Student: The target is a WbqC-like family protein, possibly a single domain of it, with this sequence: MRGTILQPTYLPWIGYFEMINSSDVFIVFDHVQFERKSWQQRNKIKTANGIAYLTVPVQKAHRETKISEIKISYEGYNPFEKHWKTIELSYKKAPYFEKYKPYFEKIYSKKYVLLRDLNVDIIKLISDILGVKKKIIFSSEFNLKDGGMGKSEKVINLCKKAGIDHLYDAKGAEDFLDRALFQKEGIPIDFQEFLHPEYPQLWGKFAPYLSVIDLIFNRGDKSLDIIKSGIKNNK

The starting design is a 79-residue minibinder: MREKAERLLELLDEMEKSEDPEDFFNRNIGELEELVSAMKDYIVSRGRPALAIEFLYQLSGHHAEGVRIAKHVVRRQLR

Predicted structure:
Amino acid sequence: MRGTILQPTYLPWIGYFEMINSSDVFIVFDHVQFERKSWQQRNKIKTANGIAYLTVPVQKAHRETKISEIKISYEGYNPFEKHWKTIELSYKKAPYFEKYKPYFEKIYSKKYVLLRDLNVDIIKLISDILGVKKKIIFSSEFNLKDGGMGKSEKVINLCKKAGIDHLYDAKGAEDFLDRALFQKEGIPIDFQEFLHPEYPQLWGKFAPYLSVIDLIFNRGDKSLDIIKSGIKNNK
Amino acid sequence: MREKAERLLELLDEMEKSEDPEDFFNRNIGELEELVSAMKDYIVSRGRPALAIEFLYQLSGHHAEGVRIAKHVVRRQLR
């Protein structure tokens, strides 16, 4: 069983979904420390006026607070009304916006308590749209006592608890993980070799590293093939 | 390339420690874009284009975690 371990991020980029597509199991890495102003609470979309961040405000929390425990802030305004208005204005002319609009409106009309729950619901919706729906496991449900473990040992322990015998990990992890230890433990590890594909967008020149919603609103049912081309066009 | 990589590390370290990494990036955009492009080209020339994509992706978020990962990538090029 090949697994991928990913932090639950807000409106993730297209490389995130390539990793889900290439795996049998998606482990939500939510028992680790929250990082403010990271992809965990914000992402980028393309607007008529350039690239814009959509940032989910969070309540004050201790530095050690885990991703699974972070609460959304509603102080002063409804962030989802604001985010949805910005998305709608930016993408209403995209060929597939109207097709997917009702599903996103449903999410953005809810009042989520936990950031993780918002992020995971969005990831599930996008996975359904792309046709990459996978079994989901939350790392927080294992109650791991991995404080003081090295990075590789922590990940190997999670793989064993989740029943993963092959790991597919982000390219950024390649320099932090001990391949020899993974091999010794019988859990071969592969790292993503993703080259960002280009595709038609609104608003001028191509901009990479946006939320996947830029792709799905512009390309609809061709979106998965475009994501997969990031691996096959690795030349 | 060593000199450019060392200068880039200095800027990324300051960016990571900044109270507002995005503002730091914008105030230094000319030098940062030049050095980041040069580092990306170097990584590609070493046969690692997917690592170059990861490097650019992590920096595109203008936040401390992404900067830390990008710094690690740059440090590995100096070894």

How does it sit on the target?

Tutor: Every structure and binding effect described here is computed rather than measured. The binder's third helix supplies much of the interface. Along it, P49 and I53 rest on target L195, E54 meets target K171 and G172, and Y57 lies against target W13, W39 and Y209. From the second helix, E22 forms a salt bridge with target R42, while the fourth helix reaches target E35, D175 and F176.

Student: What happens in a mutant with R48S and S60K?

Tutor: It ranks far lower, and the start remains the current lead. In the start, loop residue R48 pairs with target E174, while S60, in the third helix, touches target Y209 and makes backbone hydrogen bonds to target K44 and Y53. The mutant has no reliable pose. Lysine near K44 might be repelled, but either swap could be responsible.

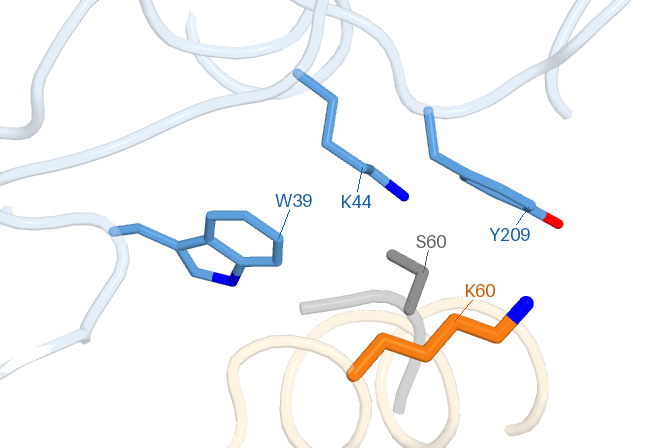
S60K with target W39, K44 and Y209; in close-ups the old side chain is gray, the new one orange and the target's residues blue. Only one of the repeated predictions is pictured each time, with dashes for its possible hydrogen bonds; a bond that most other predictions lack is treated as absent in the text.

Student: What about I53H with H62M?

Tutor: That is a better predicted binder and becomes the current lead. Isoleucine 53 rests only on target L195. Histidine also reaches target W13, F194, H196 and Y209, and hydrogen-bonds to the F194 backbone. In the loop after the third helix, H62 only grazes the target, whereas M62 makes a backbone hydrogen bond to target R42. A polar group at 53 plausibly suits the available backbone, though the swaps share the credit.

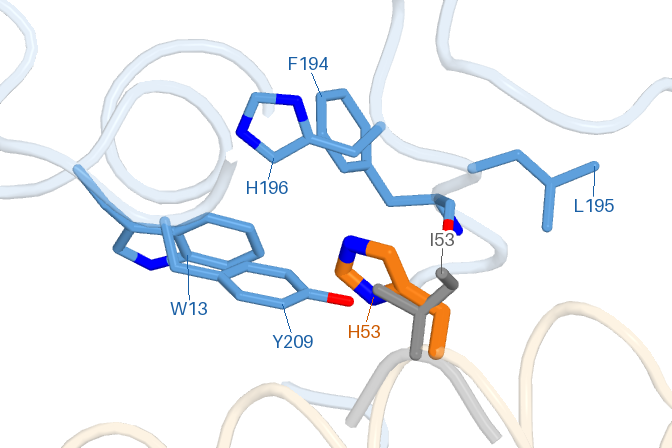
I53H beside target W13, F194, L195, H196 and Y209.

Student: And H72R, in the fourth helix?

Tutor: The calculation disfavors it, so H72 stays. Both side chains lie against target F176, but elsewhere the salt bridge from binder D20 to target K37 disappears as other contacts form. Perhaps a compact ring suits F176 better than a long, flexible chain.

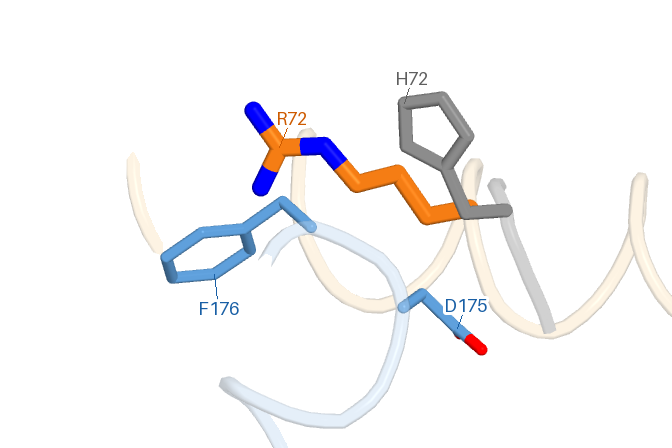
H72R with target D175 and F176.

Student: Does E14K, in the first helix, matter?

Tutor: It ranks about level and is not kept. Neither residue has a lasting contact with the target, which probably explains why the charge can reverse. The D20 bridge vanishes here too, so that loss alone need not be costly.

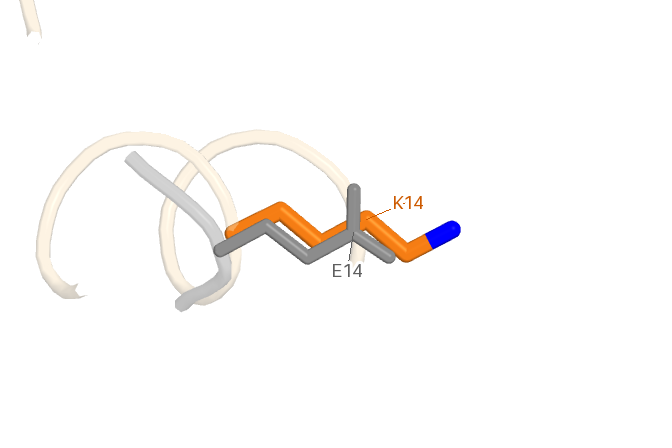
E14K, with no target residue near enough to draw.

Student: How does Q58E fare?

Tutor: It is less likely to bind, by the model, and is dropped. Glutamine and glutamate at this third-helix position both just brush target G172. Binder H53 shifts, giving up target W13 and the F194 backbone for hydrogen bonds to Y209. The added charge may be unwelcome, but the contacts offer no clear explanation.

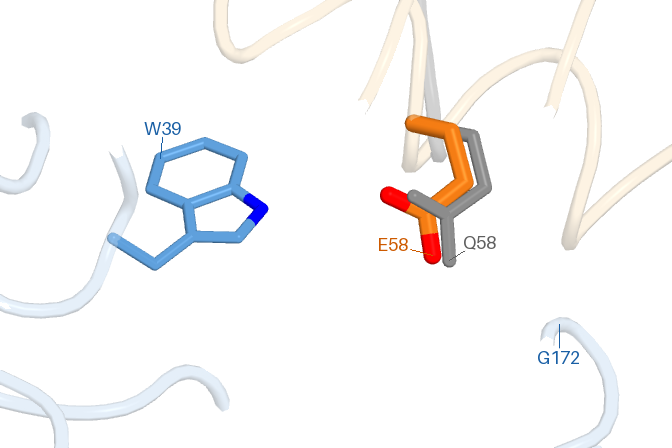
Q58E near target W39 and G172.

Student: Suppose E22D comes with L51I?

Tutor: The mutant is a much poorer predicted binder, so neither stays. E22 bridges to target R42 and rests on target Y53, while the shorter aspartate hardly reaches R42. In the third helix, I51 sits more closely against target K171 than leucine does. Either the lost bridge or isoleucine's branching near the helix backbone could be costly.

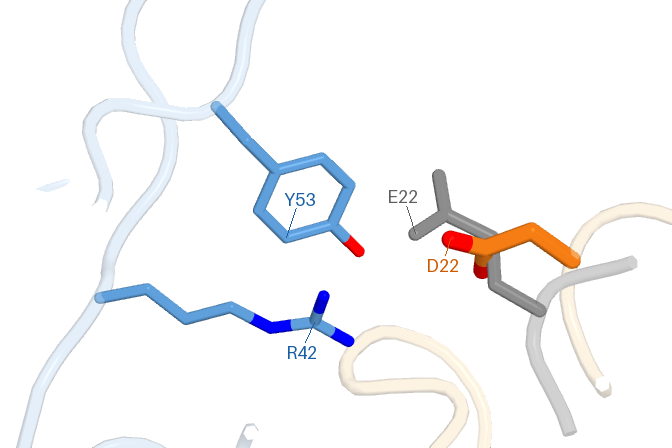
E22D with target R42 and Y53.

Student: What do A50D and Y57V do together?

Tutor: They are strongly disfavored by the calculation and are discarded. No dependable pose emerges. In the current lead, A50 lies against target E193, where aspartate would bring like charges together. Y57 hydrogen-bonds to target W13 and W39 and nestles among them and Y209, which small, nonpolar valine could hardly reproduce. Both are plausible causes.

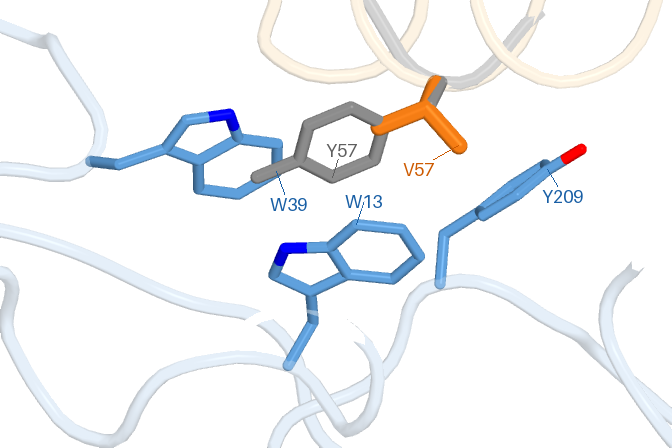
Y57V laid onto the earlier design's pose, with target W13, W39 and Y209.

Student: And E22D paired with L56K?

Tutor: The ranking hardly moves, and the current lead stands. This time D22 keeps the salt bridge to target R42. In the third helix, K56 lies on target Y209 as leucine does, presumably through its hydrocarbon stem. Aspartate can therefore be tolerated at 22, which casts suspicion on L51I, or that particular pairing, for the earlier drop.

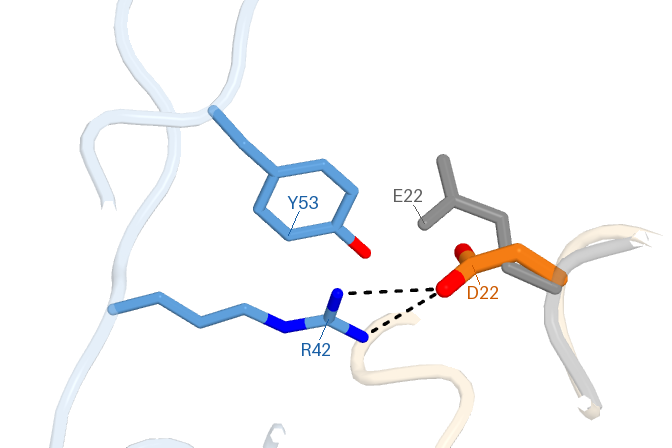
E22D beside target R42 and Y53.

Student: How about Y57M with A64R?

Tutor: That mutant ranks far lower and is set aside. Methionine still touches target W13 and Y209, but loses W39 and the hydrogen bonds tyrosine makes to the tryptophans. In the fourth helix, R64 retains alanine's backbone hydrogen bond to target E35. I infer that hydrophobic bulk cannot replace tyrosine's ring and hydroxyl, although arginine may contribute to the fall.

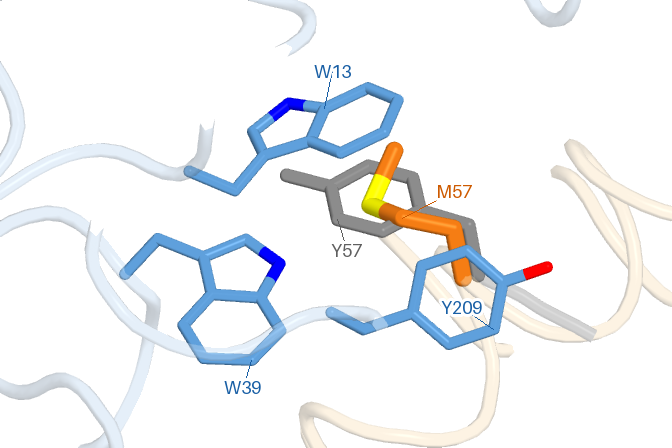
Y57M among target W13, W39 and Y209.

Student: What of P49N with A64V?

Tutor: By the model, it is much less likely to bind, so both are dropped. Proline, at the start of the third helix, rests on target L195, and asparagine nearly loses that hydrophobic contact. V64 keeps the backbone bond to target E35. Losing proline's fit is a reasonable explanation, but both mutants that enlarge A64 fall sharply, so that position may matter too.

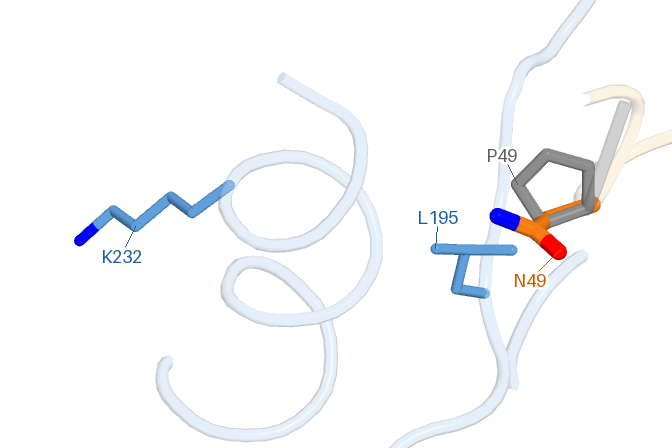
P49N with target L195 and K232.

Student: What if H53F is combined with M62Y?

Tutor: The pair ranks lower and is not adopted. Phenylalanine keeps target L195, H196 and Y209 but loses W13 and F194, and its ring cannot hydrogen-bond. Y62 leans on target Y53 in place of the backbone bond to target R42. Binder Y57 also loses its hydrogen bond to W13. Reduced polar pairing may be the cost, though neither swap is isolated.

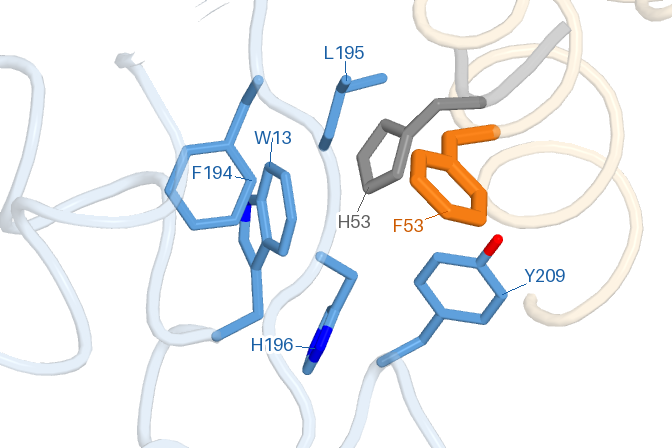
H53F with target W13, F194, L195, H196 and Y209.

Student: And H53W with R76F?

Tutor: This is a far poorer predicted binder, leaving the current lead in place. Tryptophan reaches target P208 and makes a backbone hydrogen bond to Y209, but gives up W13 and F194. In the fourth helix, R76 forms salt bridges with target E174 and D175, whereas phenylalanine merely touches D175. An oversized ring at 53 and lost charge pairing at 76 could each hurt.

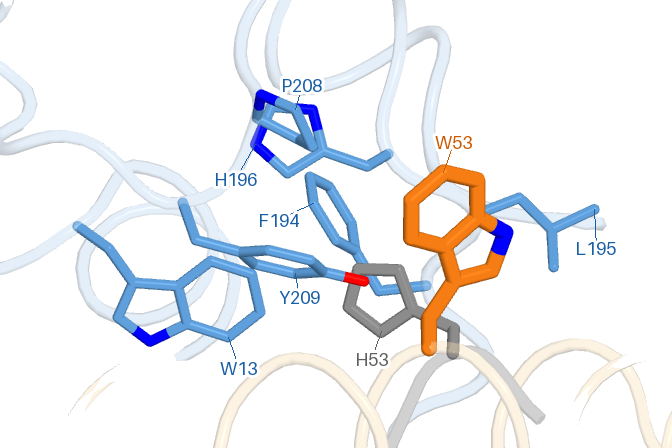
H53W with target W13, F194, L195, H196, P208 and Y209.

Student: What does E54S do alone?

Tutor: The calculation favors it, making this mutant the current lead. Glutamate lies against target K171 and G172 and hydrogen-bonds to the G172 backbone, while serine keeps the K171 contact. Binder H53 exchanges its bond to the target F194 backbone for one to Y209. A small, neutral residue may let the third helix settle better, though the contacts alone do not establish why.

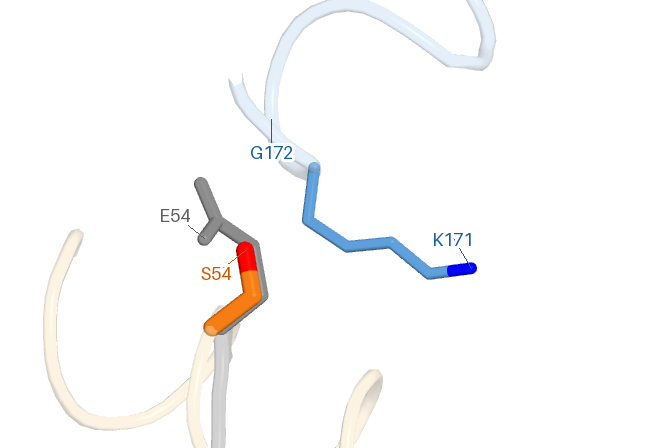
E54S beside target K171 and G172.

Student: From there, what about E19D and H53N?

Tutor: The mutant ranks higher and takes over as the current lead. Loop position 19 has no persistent target contact with either residue. Histidine 53, in the design with S54, hydrogen-bonds to target Y209 and the H196 backbone. Asparagine keeps these bonds and adds the F194 backbone, while leaving L195. Its amide both donates and accepts hydrogen bonds, making it the likelier contributor, though E19D cannot be excluded.

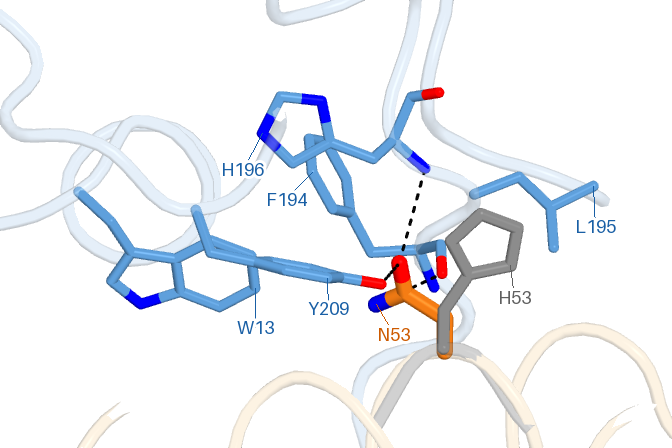
H53N with target W13, F194, L195, H196 and Y209.

Student: What happens with N53H and V67A?

Tutor: Predicted binding is poorer, so neither is kept. Histidine regains target L195 but loses the bond to the F194 backbone. Binder S54 also loses a hydrogen bond that it makes to the target G172 backbone in the current lead. Position 67, in the fourth helix, stays clear of the target either way, although alanine might loosen the binder's own packing.

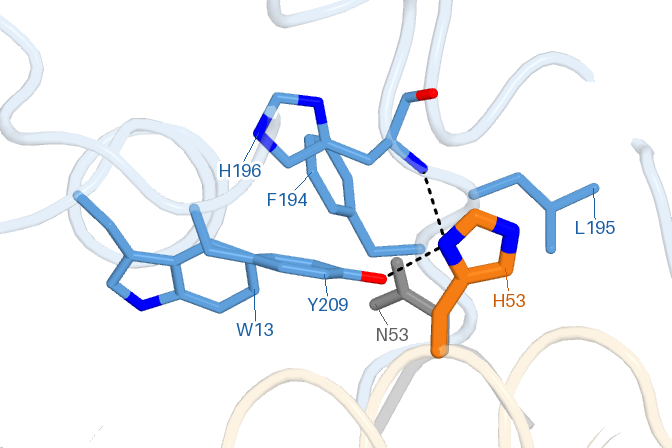
N53H beside target W13, F194, L195, H196 and Y209.

Student: How does S60D do?

Tutor: It ranks lower, and serine stays. Aspartate gains a salt bridge to target K44 and still touches Y209, but the backbone hydrogen bonds to target K44 and Y53 disappear. Together with the S60K mutant, this suggests that the site prefers a small, neutral residue that lets the backbone approach closely.

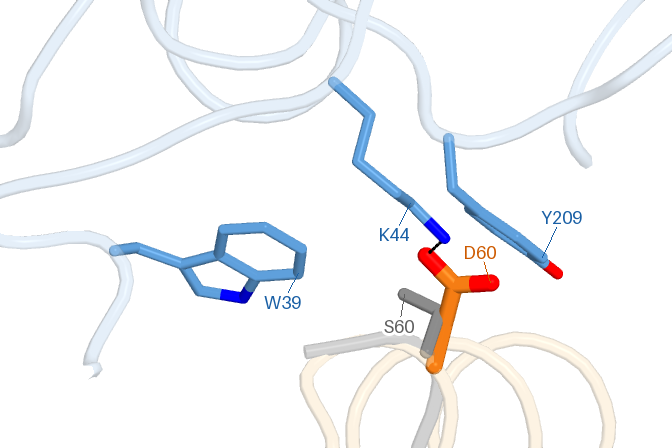
S60D with target W39, K44 and Y209.

Student: And I29R, in the second helix?

Tutor: The model finds it about equally likely to bind, and the current lead is unchanged. Neither side chain makes a steady contact with the target. Binder R76 gains a bridge to target E174, without evident benefit.

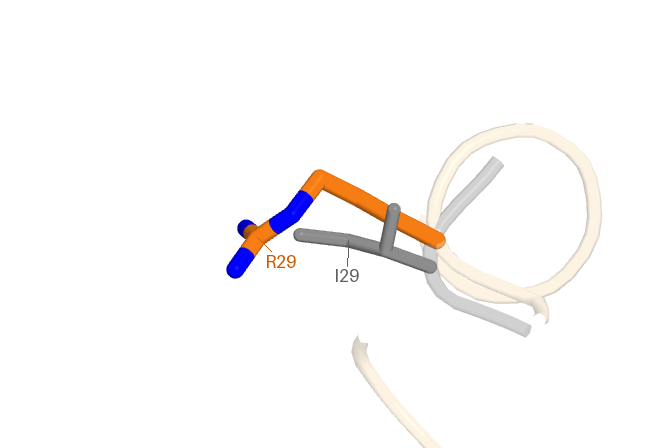
I29R, with no target residue close enough to show.

Student: What about N53H together with H72R?

Tutor: That combination is disfavored by the calculation and is not retained. H53 again lacks the bond to the target F194 backbone. R72 keeps the contacts with target D175 and F176 and adds a hydrogen bond to the D175 backbone. H72R alone lowers the ranking of an earlier design, so the decline cannot be assigned to histidine 53, though both reversions are consistent with a preference for asparagine.

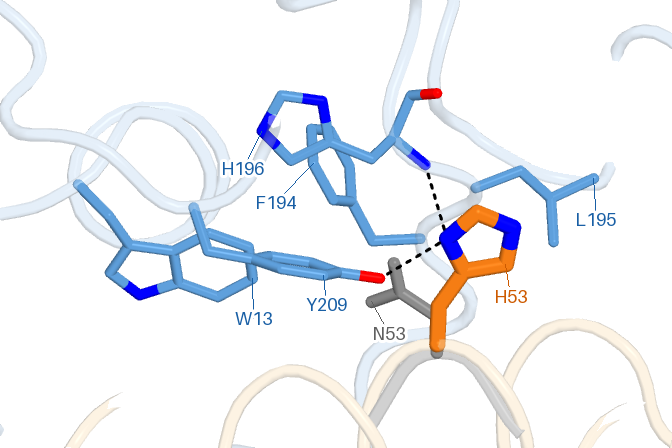
N53H with target W13, F194, L195, H196 and Y209.

Student: Which design comes out best overall?

Tutor: The one carrying E19D, I53N, E54S and H62M. It ranks far higher than the start and has a confidently predicted interface. Its sequence is: MREKAERLLELLDEMEKSDDPEDFFNRNIGELEELVSAMKDYIVSRGRPALANSFLYQLSGMHAEGVRIAKHVVRRQLR

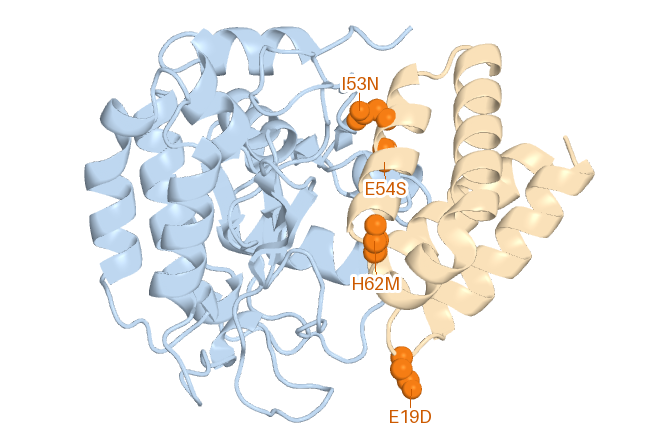
The final complex, with the target pale blue, the binder pale orange and side chains that differ from the start as orange spheres.

Student: So what does this target want from a binder?

Tutor: The predictions favor a third helix that fits closely and places its polar groups precisely. They point to tyrosine at 57 among target W13, W39 and Y209, and a compact hydrogen-bonding residue at 53, preferably asparagine, facing target Y209 and the F194 and H196 backbone. Single swaps support serine over glutamate at 54, serine over aspartate at 60, glutamine over glutamate at 58, and histidine over arginine at 72.

Paired swaps give more tentative support for an acid at 22 opposite target R42, arginine at 76 opposite target D175, and keeping P49, A50, L51, M62 and A64. The predictions argue against large hydrophobic rings at 53, replacing Y57, and charge at 60, where even a new salt bridge comes with lost backbone bonds and a lower ranking.